# Fitting a nanobody to a spider DUF5641 domain

This site asks a binder to cover greasy side chains along a short strand while also satisfying an acidic residue and the exposed backbone of the surrounding loops. The target is a DUF5641 domain-containing protein from Trichonephila clavipes, and the binder is a nanobody. Every structure and binding effect here comes from computation rather than measurement.

Target: MENQLVLLKDLNTKPLDWPMGSILEVFPGSDGLVRVVNVKTSTGILKRAITKVVPLPIPVDPASVEKNI

Starting nanobody: QVQLQESGGGLVQAGGSLRLSCTVSGRIYSYSVMGWFRQAAGKGREFVAAMAVSNGSAYHTDSVKGRFTISKDSAKNTMYLQMNSLKPEDTAVYYCAHGGFVYNLRDRAQYDNWGQGTQVTVSS

Here is the predicted structure of the unmutated complex.
């Protein structure tokens, strides 16, 4: 996958109403597990628990691409 | 397409040091993870260390903590593994790896691009 699109889970709404975003950054914990991500949305960048995002199979957002490590 | 090229392997005495390099070409993602794995003869490929590209947050397996340090130089588009206090059990082919969306840094199945490997041999 080149860019990772996600839905932002909201337990108070139906999945069809969940906003879309793209993962910009991951934050590994001290145990090697990523539990928190930064997600770009139409209204800004949100920090979310990884359990609150749902990956989509269609990953295209050029803003997530970097040229160097 | 991401291409990875390791270098810096060789023969070293126990207690010595080596620095491995992994030069990256092609496009990567802001959320990419880069890692080092190793494979000793007759064994599976095991996790050594990895880092999140955008923020440099790193994780090392317990057997190398304090001895190995993963790092990067963004200007050179190169990841490093500084290996100190080497032991004979560190003898292996070392691979650099890249994964787009990796949420378990230890899980080799989540990495989708690999280098060809560089041999590190530690003699007693």
């Amino acid at each position: 996958m080149e860019n990772q699109l996600v839905l932002l889970k909201d337990l108070n709404t139906k999945p069809l109403d969940w906003p879309m975003g793209s993962i910009l950054e991951v934050f590994p914990g001290s145990d090697g597990l990523v539990r928190v991500v930064n997600v770009k949305t139409s209204t800004g960048i949100l920090k979310r628990a990884i359990t609150k995002v749902v990956p989509l199979p269609i990953p295209v957002d050029p803003a997530s691409v970097e040229k160097n490590i | 397409q991401v291409q990875l090229q390791e270098s810096g392997g060789g023969l070293v005495q126990a207690g010595g040091s080596l620095r491995l390099s992994c030069t990256v070409s092609g496009r990567i993602y802001s959320y990419s993870v880069m890692g080092w794995f190793r494979q000793a003869a007759g064994k599976g490929r095991e996790f050594v260390a990895a880092m999140a590209v955008s923020n440099g947050s790193a994780y090392h397996t317990d057997s190398v903590k304090g001895r190995f340090t993963i790092s990067k130089d963004s200007a050179k588009n190169t990841m490093y593994l500084q290996m100190n206090s080497l032991k004979p059990e560190d003898t292996a082919v070392y691979y650099c790896a890249h994964g787009g969306f990796v949420y378990n840094l230890r899980d080799r199945a989540q990495y989708d691009n690999w280098g060809q490997g560089t041999q590190v041999t530690v003699s007693s």

Numbering runs sequentially along each chain, without an antibody scheme. Initially, CDR1 meets the target's N-terminus, CDR2 its strand around Glu25, and CDR3 its Gly32 loop, while the framework touches its C-terminal tail. All mutations are in the binder, each mutant being built on and compared with the best design so far, the parent.

## Tyr29 to Ile, Tyr59 to Ile

All told, this mutant is predicted to bind more weakly. In CDR1, Tyr29 packs and hydrogen-bonds against target Met1 and Glu2, whereas Ile makes no lasting contact. In CDR2, Tyr59 covers target Ser30, Asp31 and Gly32, but Ile reaches only Ser30. The shorter side chains probably cover too little. The parent stays.

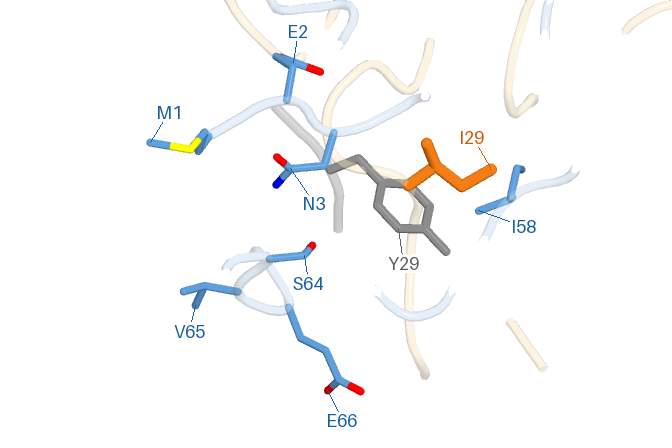
Tyr29 to Ile near target Met1, Glu2 and Asn3, with the old side chain gray, the new one orange and target residues blue. Each close-up shows one of several predicted models, with close polar atoms joined by dashes; the discussion ignores those that don't recur across predictions.

## Tyr31 to His, Phe101 to Pro

Judged against the parent, this mutant's predicted hold is firmer. CDR1's His31 trades hydrogen bonds to the backbone of target Glu2 and Gln4 for bonds to that of Ile23 and Leu24. In CDR3, Pro101 rests on target Gln4, leaving Ile23, Val26 and Ile50, while binder Tyr103 gains packing on Ile23 and Val34. Smaller rings may let the loops settle closer. Both mutations are carried forward.

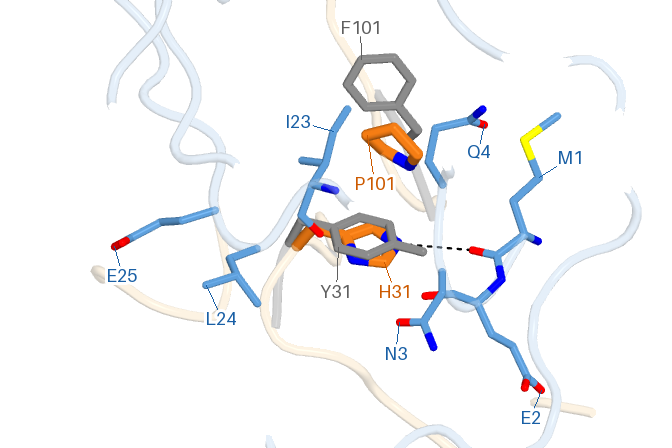
Tyr31 to His and Phe101 to Pro, with target Asn3, Gln4, Ile23 and Leu24.

## Ser30 to Pro, Gly100 to Arg

After these mutations, the binder is expected to bind far more loosely, with no reliable docking. Proline removes the CDR1 hydroxyl that bonds to target Leu24's backbone, and arginine adds bulk where CDR3 grazes target Met1. Either could be responsible, and neither is kept.

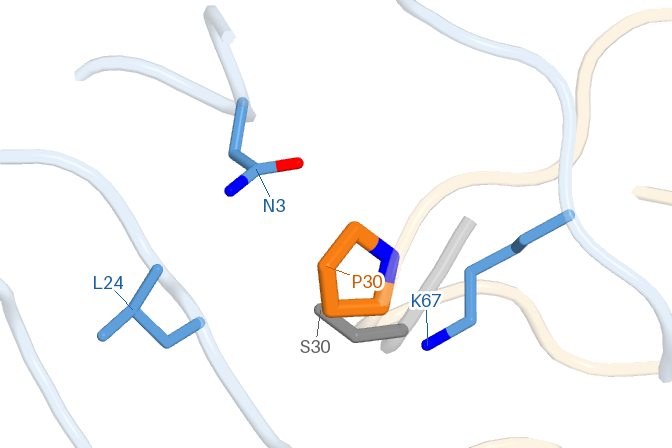
Ser30 to Pro beside target Asn3, Leu24 and Lys67.

## Ser30 to Thr, Asn55 to Tyr, Gly100 to Asp, Asp112 to Pro

Predicted affinity comes out far behind the parent's, and the complex is uncertain. Thr30 retains a hydroxyl, but CDR2 loses the Asn55 amide that bonds to target Glu25 and Val26's backbone. Positions 100 and 112 hardly touch the target, though changing them could reshape CDR3. The parent stays.

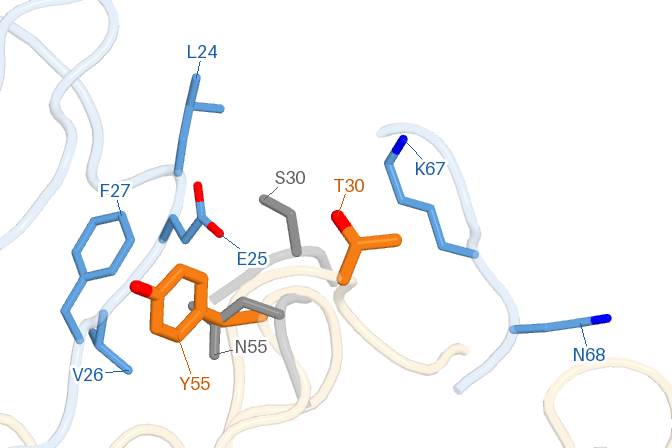
Asn55 to Tyr and Ser30 to Thr, laid onto the parent's pose near target Leu24, Glu25 and Val26.

## Tyr29 to Leu, His31 to Tyr, Gly100 to Ser, Arg106 to Tyr

Overall, this mutant is expected to bind much more weakly. Position 29 moves from target Val65 to Glu2, CDR3's Tyr106 finds target Leu33, and Ser100 remains marginal. Tyr31 bonds extensively to the target's N-terminus but loses histidine's bonds to Ile23 and Leu24, which may matter more. Nothing is kept.

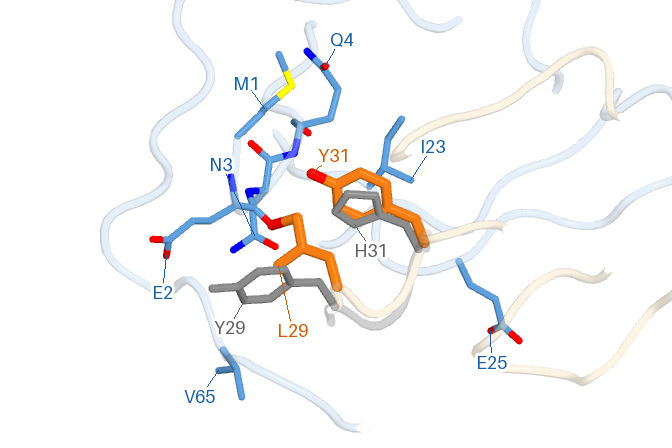
His31 to Tyr and Tyr29 to Leu, with target Glu2, Asn3, Gln4 and Ile23.

## Ala52 to Val, Pro101 to Glu

Against the parent, the modelled grip is far looser. CDR2's Val52 adds target Val26 to its Pro28 contact, but Glu101 only brushes target Gln4. Binder His31 loses its strand hydrogen bonds, and Ser54 its bond to target Glu25. Crowding or the new charge may displace the loops. The parent stays.

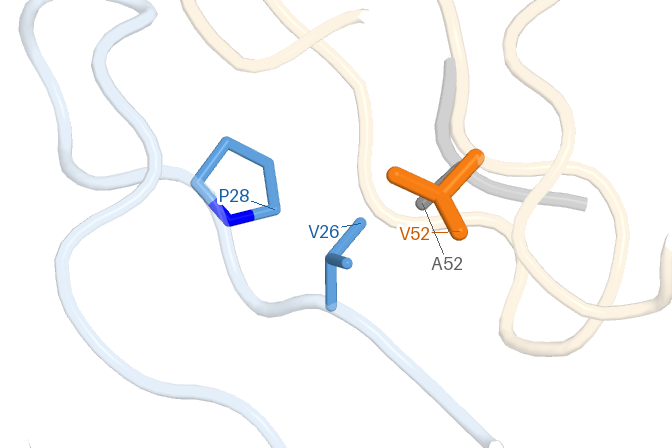
Ala52 to Val beside target Val26 and Pro28.

## Ile28 to Leu, Arg106 to Ile

With these mutations, the binder is predicted to bind more loosely and is set aside. CDR1's Leu28 keeps target Ile69 and adds a backbone bond with Lys67, while binder Arg27 forms a salt bridge with target Glu66. Ile106 loses only a faint touch on target Asp31, so the contacts do not explain the decline.

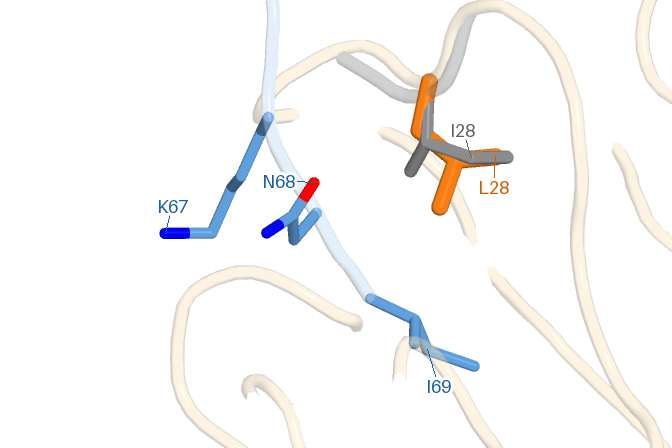
Ile28 to Leu beside target Lys67, Asn68 and Ile69.

## Ile28 to Val, Ser30 to Thr, Ser54 to Arg, Pro101 to Leu

Predicted affinity comes out about even, so the parent stays. Val28 gains target Glu66, Thr30 keeps the Leu24 bond and adds one to Asn3, and Leu101 still packs on Gln4. Arg54 lies against target Leu24 and Glu25 but loses serine's hydrogen bond. Gains and losses may cancel.

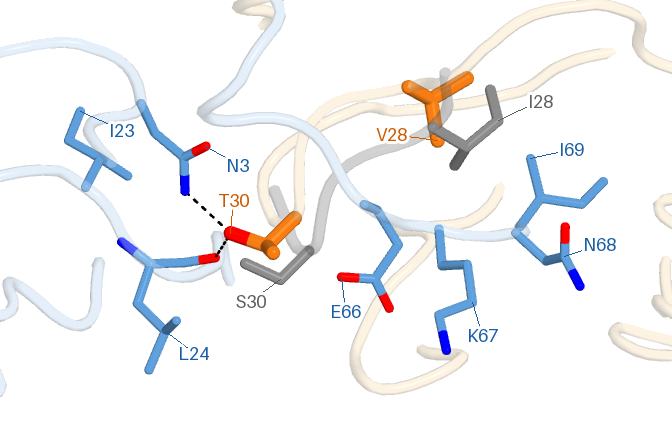
Ser30 to Thr and Ile28 to Val, with target Asn3, Leu24, Glu66 and Ile69.

## Ile28 to Val, Tyr59 to Glu, Asn104 to Gln, Asp112 to Asn

In sum, this mutant is predicted to bind far more weakly, lacking a credible pose. Val28 was just tolerated and position 112 is peripheral. Suspicion falls on Glu59, which replaces a ring with an acid near target Asp31, or on CDR3's Gln104, which lengthens a side chain packed against target Leu33. None is kept.

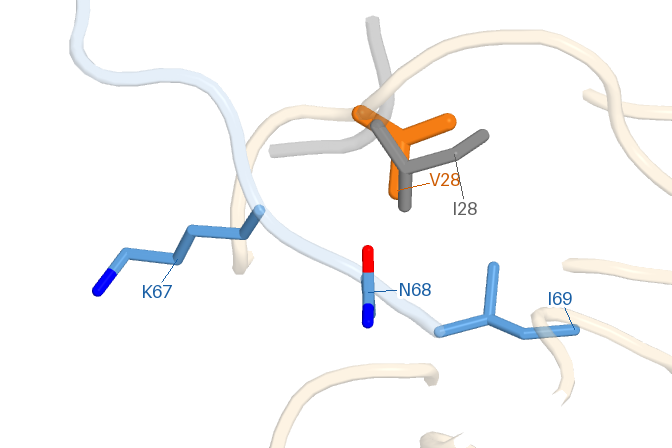
Ile28 to Val, laid onto the parent's pose near target Lys67, Asn68 and Ile69.

## Tyr29 to Ser, Leu105 to Phe

Compared with the parent, the computed hold is firmer. CDR3's Phe105 keeps leucine's contacts with target Pro28 and Gly32, including the backbone bond, and adds Val26 and Val34. The ring plausibly fills this hydrophobic patch better. Ser29 may also contribute, moving from target Val65 to Asn3 as binder Ser30 gains a bond to Asn3. This becomes the parent.

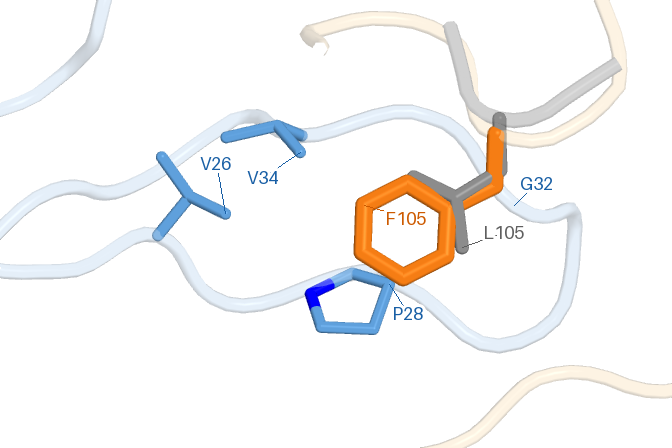
Leu105 to Phe among target Val26, Pro28, Gly32 and Val34.

## His31 to Lys, Ser57 to Ile

After these changes, modelled binding is far looser, and no dependable pose emerges. Flexible, charged lysine may fit poorly where histidine sits against target Asn3, Gln4 and Ile23. CDR2's Ile57 also puts a branched side chain beside target Pro28. The parent stays.

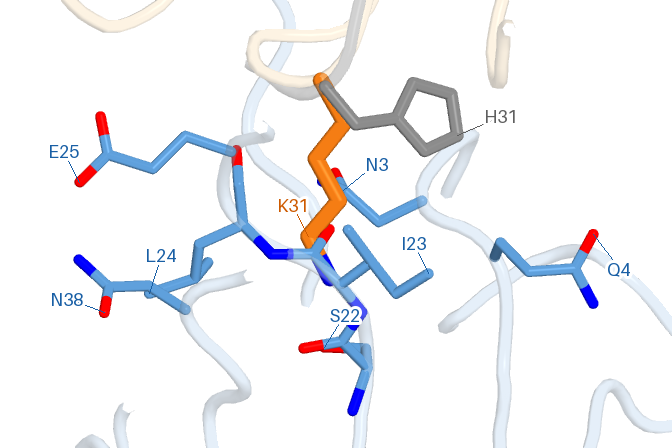
His31 to Lys, laid onto the parent's pose near target Asn3, Gln4 and Ile23.

## Arg27 to Tyr, Ile28 to Trp, His31 to Gly, Arg106 to Phe

This mutant's predicted affinity falls behind the parent's. Tyr27 and Trp28 release the target's tail. Gly31 retains the backbone bond with target Leu24 but loses the ring's packing, and Phe106 trades a bond to target Asp31's backbone for contact with Leu33. Any of these losses could matter, and nothing is kept.

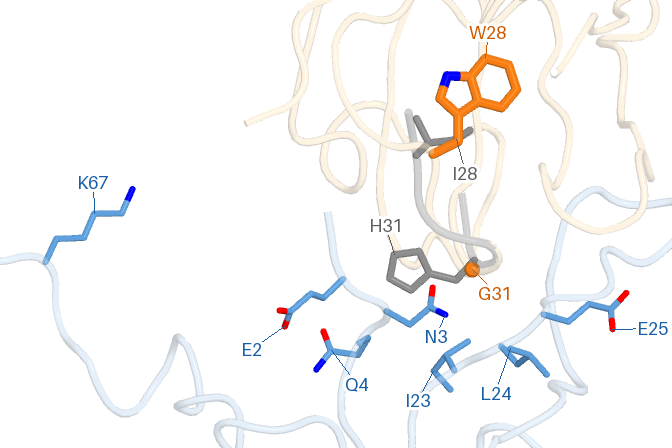
His31 to Gly and Ile28 to Trp, with target Asn3, Gln4, Leu24 and Lys67.

## Val33 to Leu, Tyr59 to Phe

All told, this mutant is modelled to bind much more weakly, without a trustworthy pose. CDR1's Val33 only skims target Val26, and Phe59 merely drops a hydroxyl beside the target's Asp31 loop. The old contacts do not account for so large an effect. The parent stays.

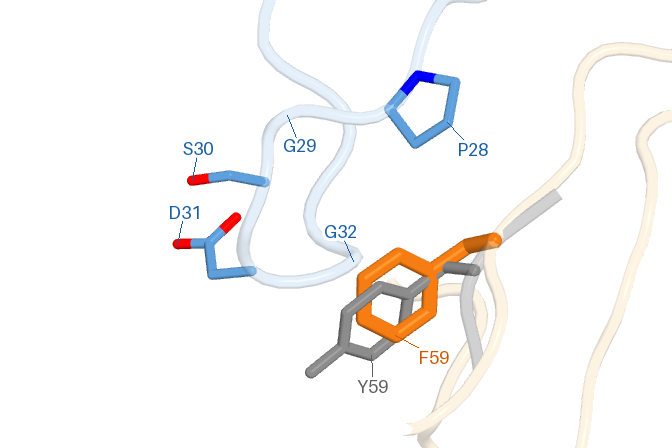
Tyr59 to Phe beside target Ser30, Asp31 and Gly32.

## Arg27 to Thr, Ser29 to Leu, Ser57 to Tyr, Asp112 to Asn

Judged against the parent, the predicted grip is firmer. Leu29 extends from target Asn3 over Met1 and Glu2, and Tyr57 covers Phe27 as well as Pro28. Asn112 makes no steady contact. Thr27 and binder Ile28 let go of the target's tail, suggesting that the new packing outweighs it. All four mutations are carried forward.

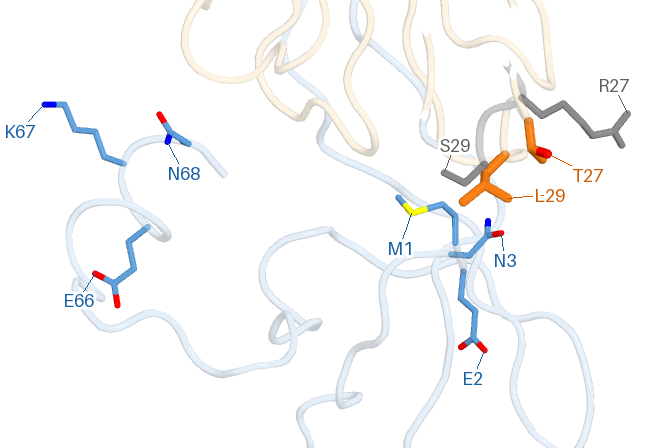
Ser29 to Leu and Arg27 to Thr, with target Met1, Glu2, Asn3 and Glu66.

## His31 to Tyr, Val33 to Thr, Arg106 to Thr, Asn112 to Asp

With these mutations, the binder is expected to bind far more loosely. Tyr31 still packs but loses the bonds to target Gln4 and Leu24, and Thr106 loses the bond to Asp31. Positions 33 and 112 remain peripheral. Lost hydrogen bonding is a plausible cause. The parent stays.

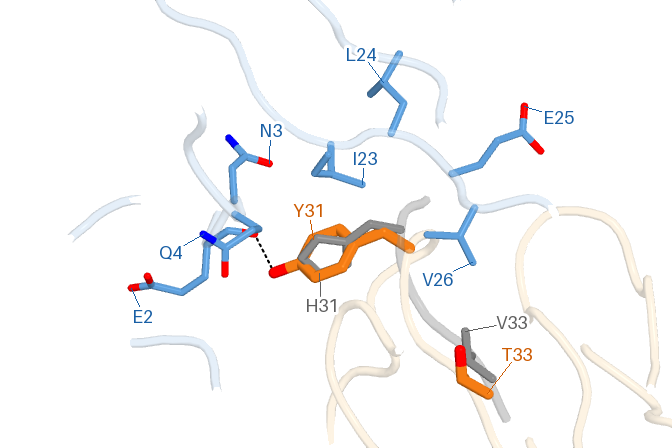
His31 to Tyr and Val33 to Thr, with target Gln4, Ile23, Leu24 and Val26.

## Asn55 to Asp, Gln110 to Thr

Expected affinity comes out far behind, with the docking unresolved. CDR3's Gln110 has no stable target contact, which points toward position 55. Aspartate lacks asparagine's side-chain hydrogen-bond donor and would face the like charge of target Glu25. Neither mutation is kept.

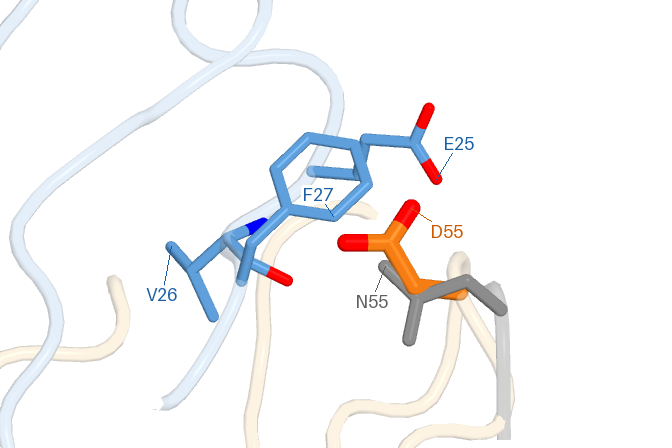
Asn55 to Asp, laid onto the parent's pose near target Glu25, Val26 and Phe27.

## Asn55 to Lys, Val102 to Trp, Tyr103 to Leu, Arg106 to His

Overall, this mutant is predicted to bind far more weakly and cannot be placed with confidence. Lys55 complements target Glu25 in charge but lacks the compact amide. In CDR3, Trp102 adds bulk near target Val26, Leu103 removes the ring covering Ile23, Val34 and Ile50, and His106 may not reach Asp31. These effects cannot be separated. The parent stays.

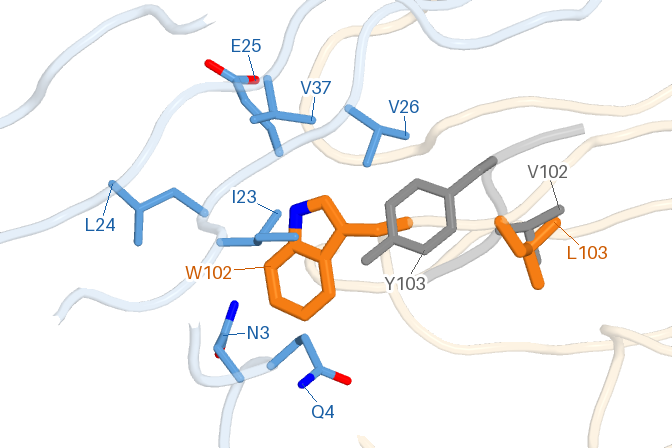
Tyr103 to Leu and Val102 to Trp, laid onto the parent's pose near target Ile23, Leu24 and Val26.

## The final design

The best design carries Thr27, Leu29, His31, Tyr57, Pro101, Phe105 and Asn112. It is predicted to bind far better than the start, through a confidently modelled interface.

Final nanobody: QVQLQESGGGLVQAGGSLRLSCTVSGTILSHSVMGWFRQAAGKGREFVAAMAVSNGYAYHTDSVKGRFTISKDSAKNTMYLQMNSLKPEDTAVYYCAHGGPVYNFRDRAQYNNWGQGTQVTVSS

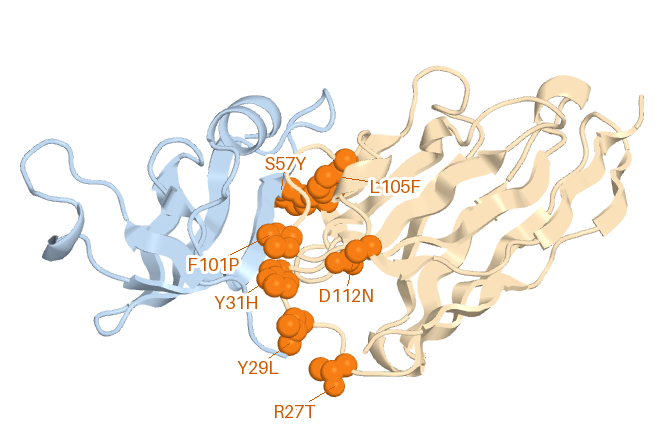
The whole final complex, with the target pale blue, the binder pale orange and side chains that differ from the start as orange spheres.

## What this target wants

No mutation was tested alone, so each preference is an inference. The predictions favor aromatic rings on the hydrophobic patches: binder Phe105 over target Val26, Pro28 and Val34, Tyr103 over Ile23 and Ile50, and Tyr57 over Phe27 and Pro28. Binder Tyr59 covers the target's Asp31 loop, while Leu29 and Pro101 pack against its N-terminus.

They also favor precise polar partners: a small hydroxyl at binder position 30 and histidine at 31 for target Asn3, Gln4 and Leu24, Ser54 and Asn55 for target Glu25, and Arg106 for the backbone of Asp31.

The changes to avoid are acids at binder positions 55, 59 or 101, and replacement of Gly100, His31, Asn55, Tyr59 or Arg106, all of which accompany weaker predicted binding. Contact with the target's C-terminal tail appears dispensable.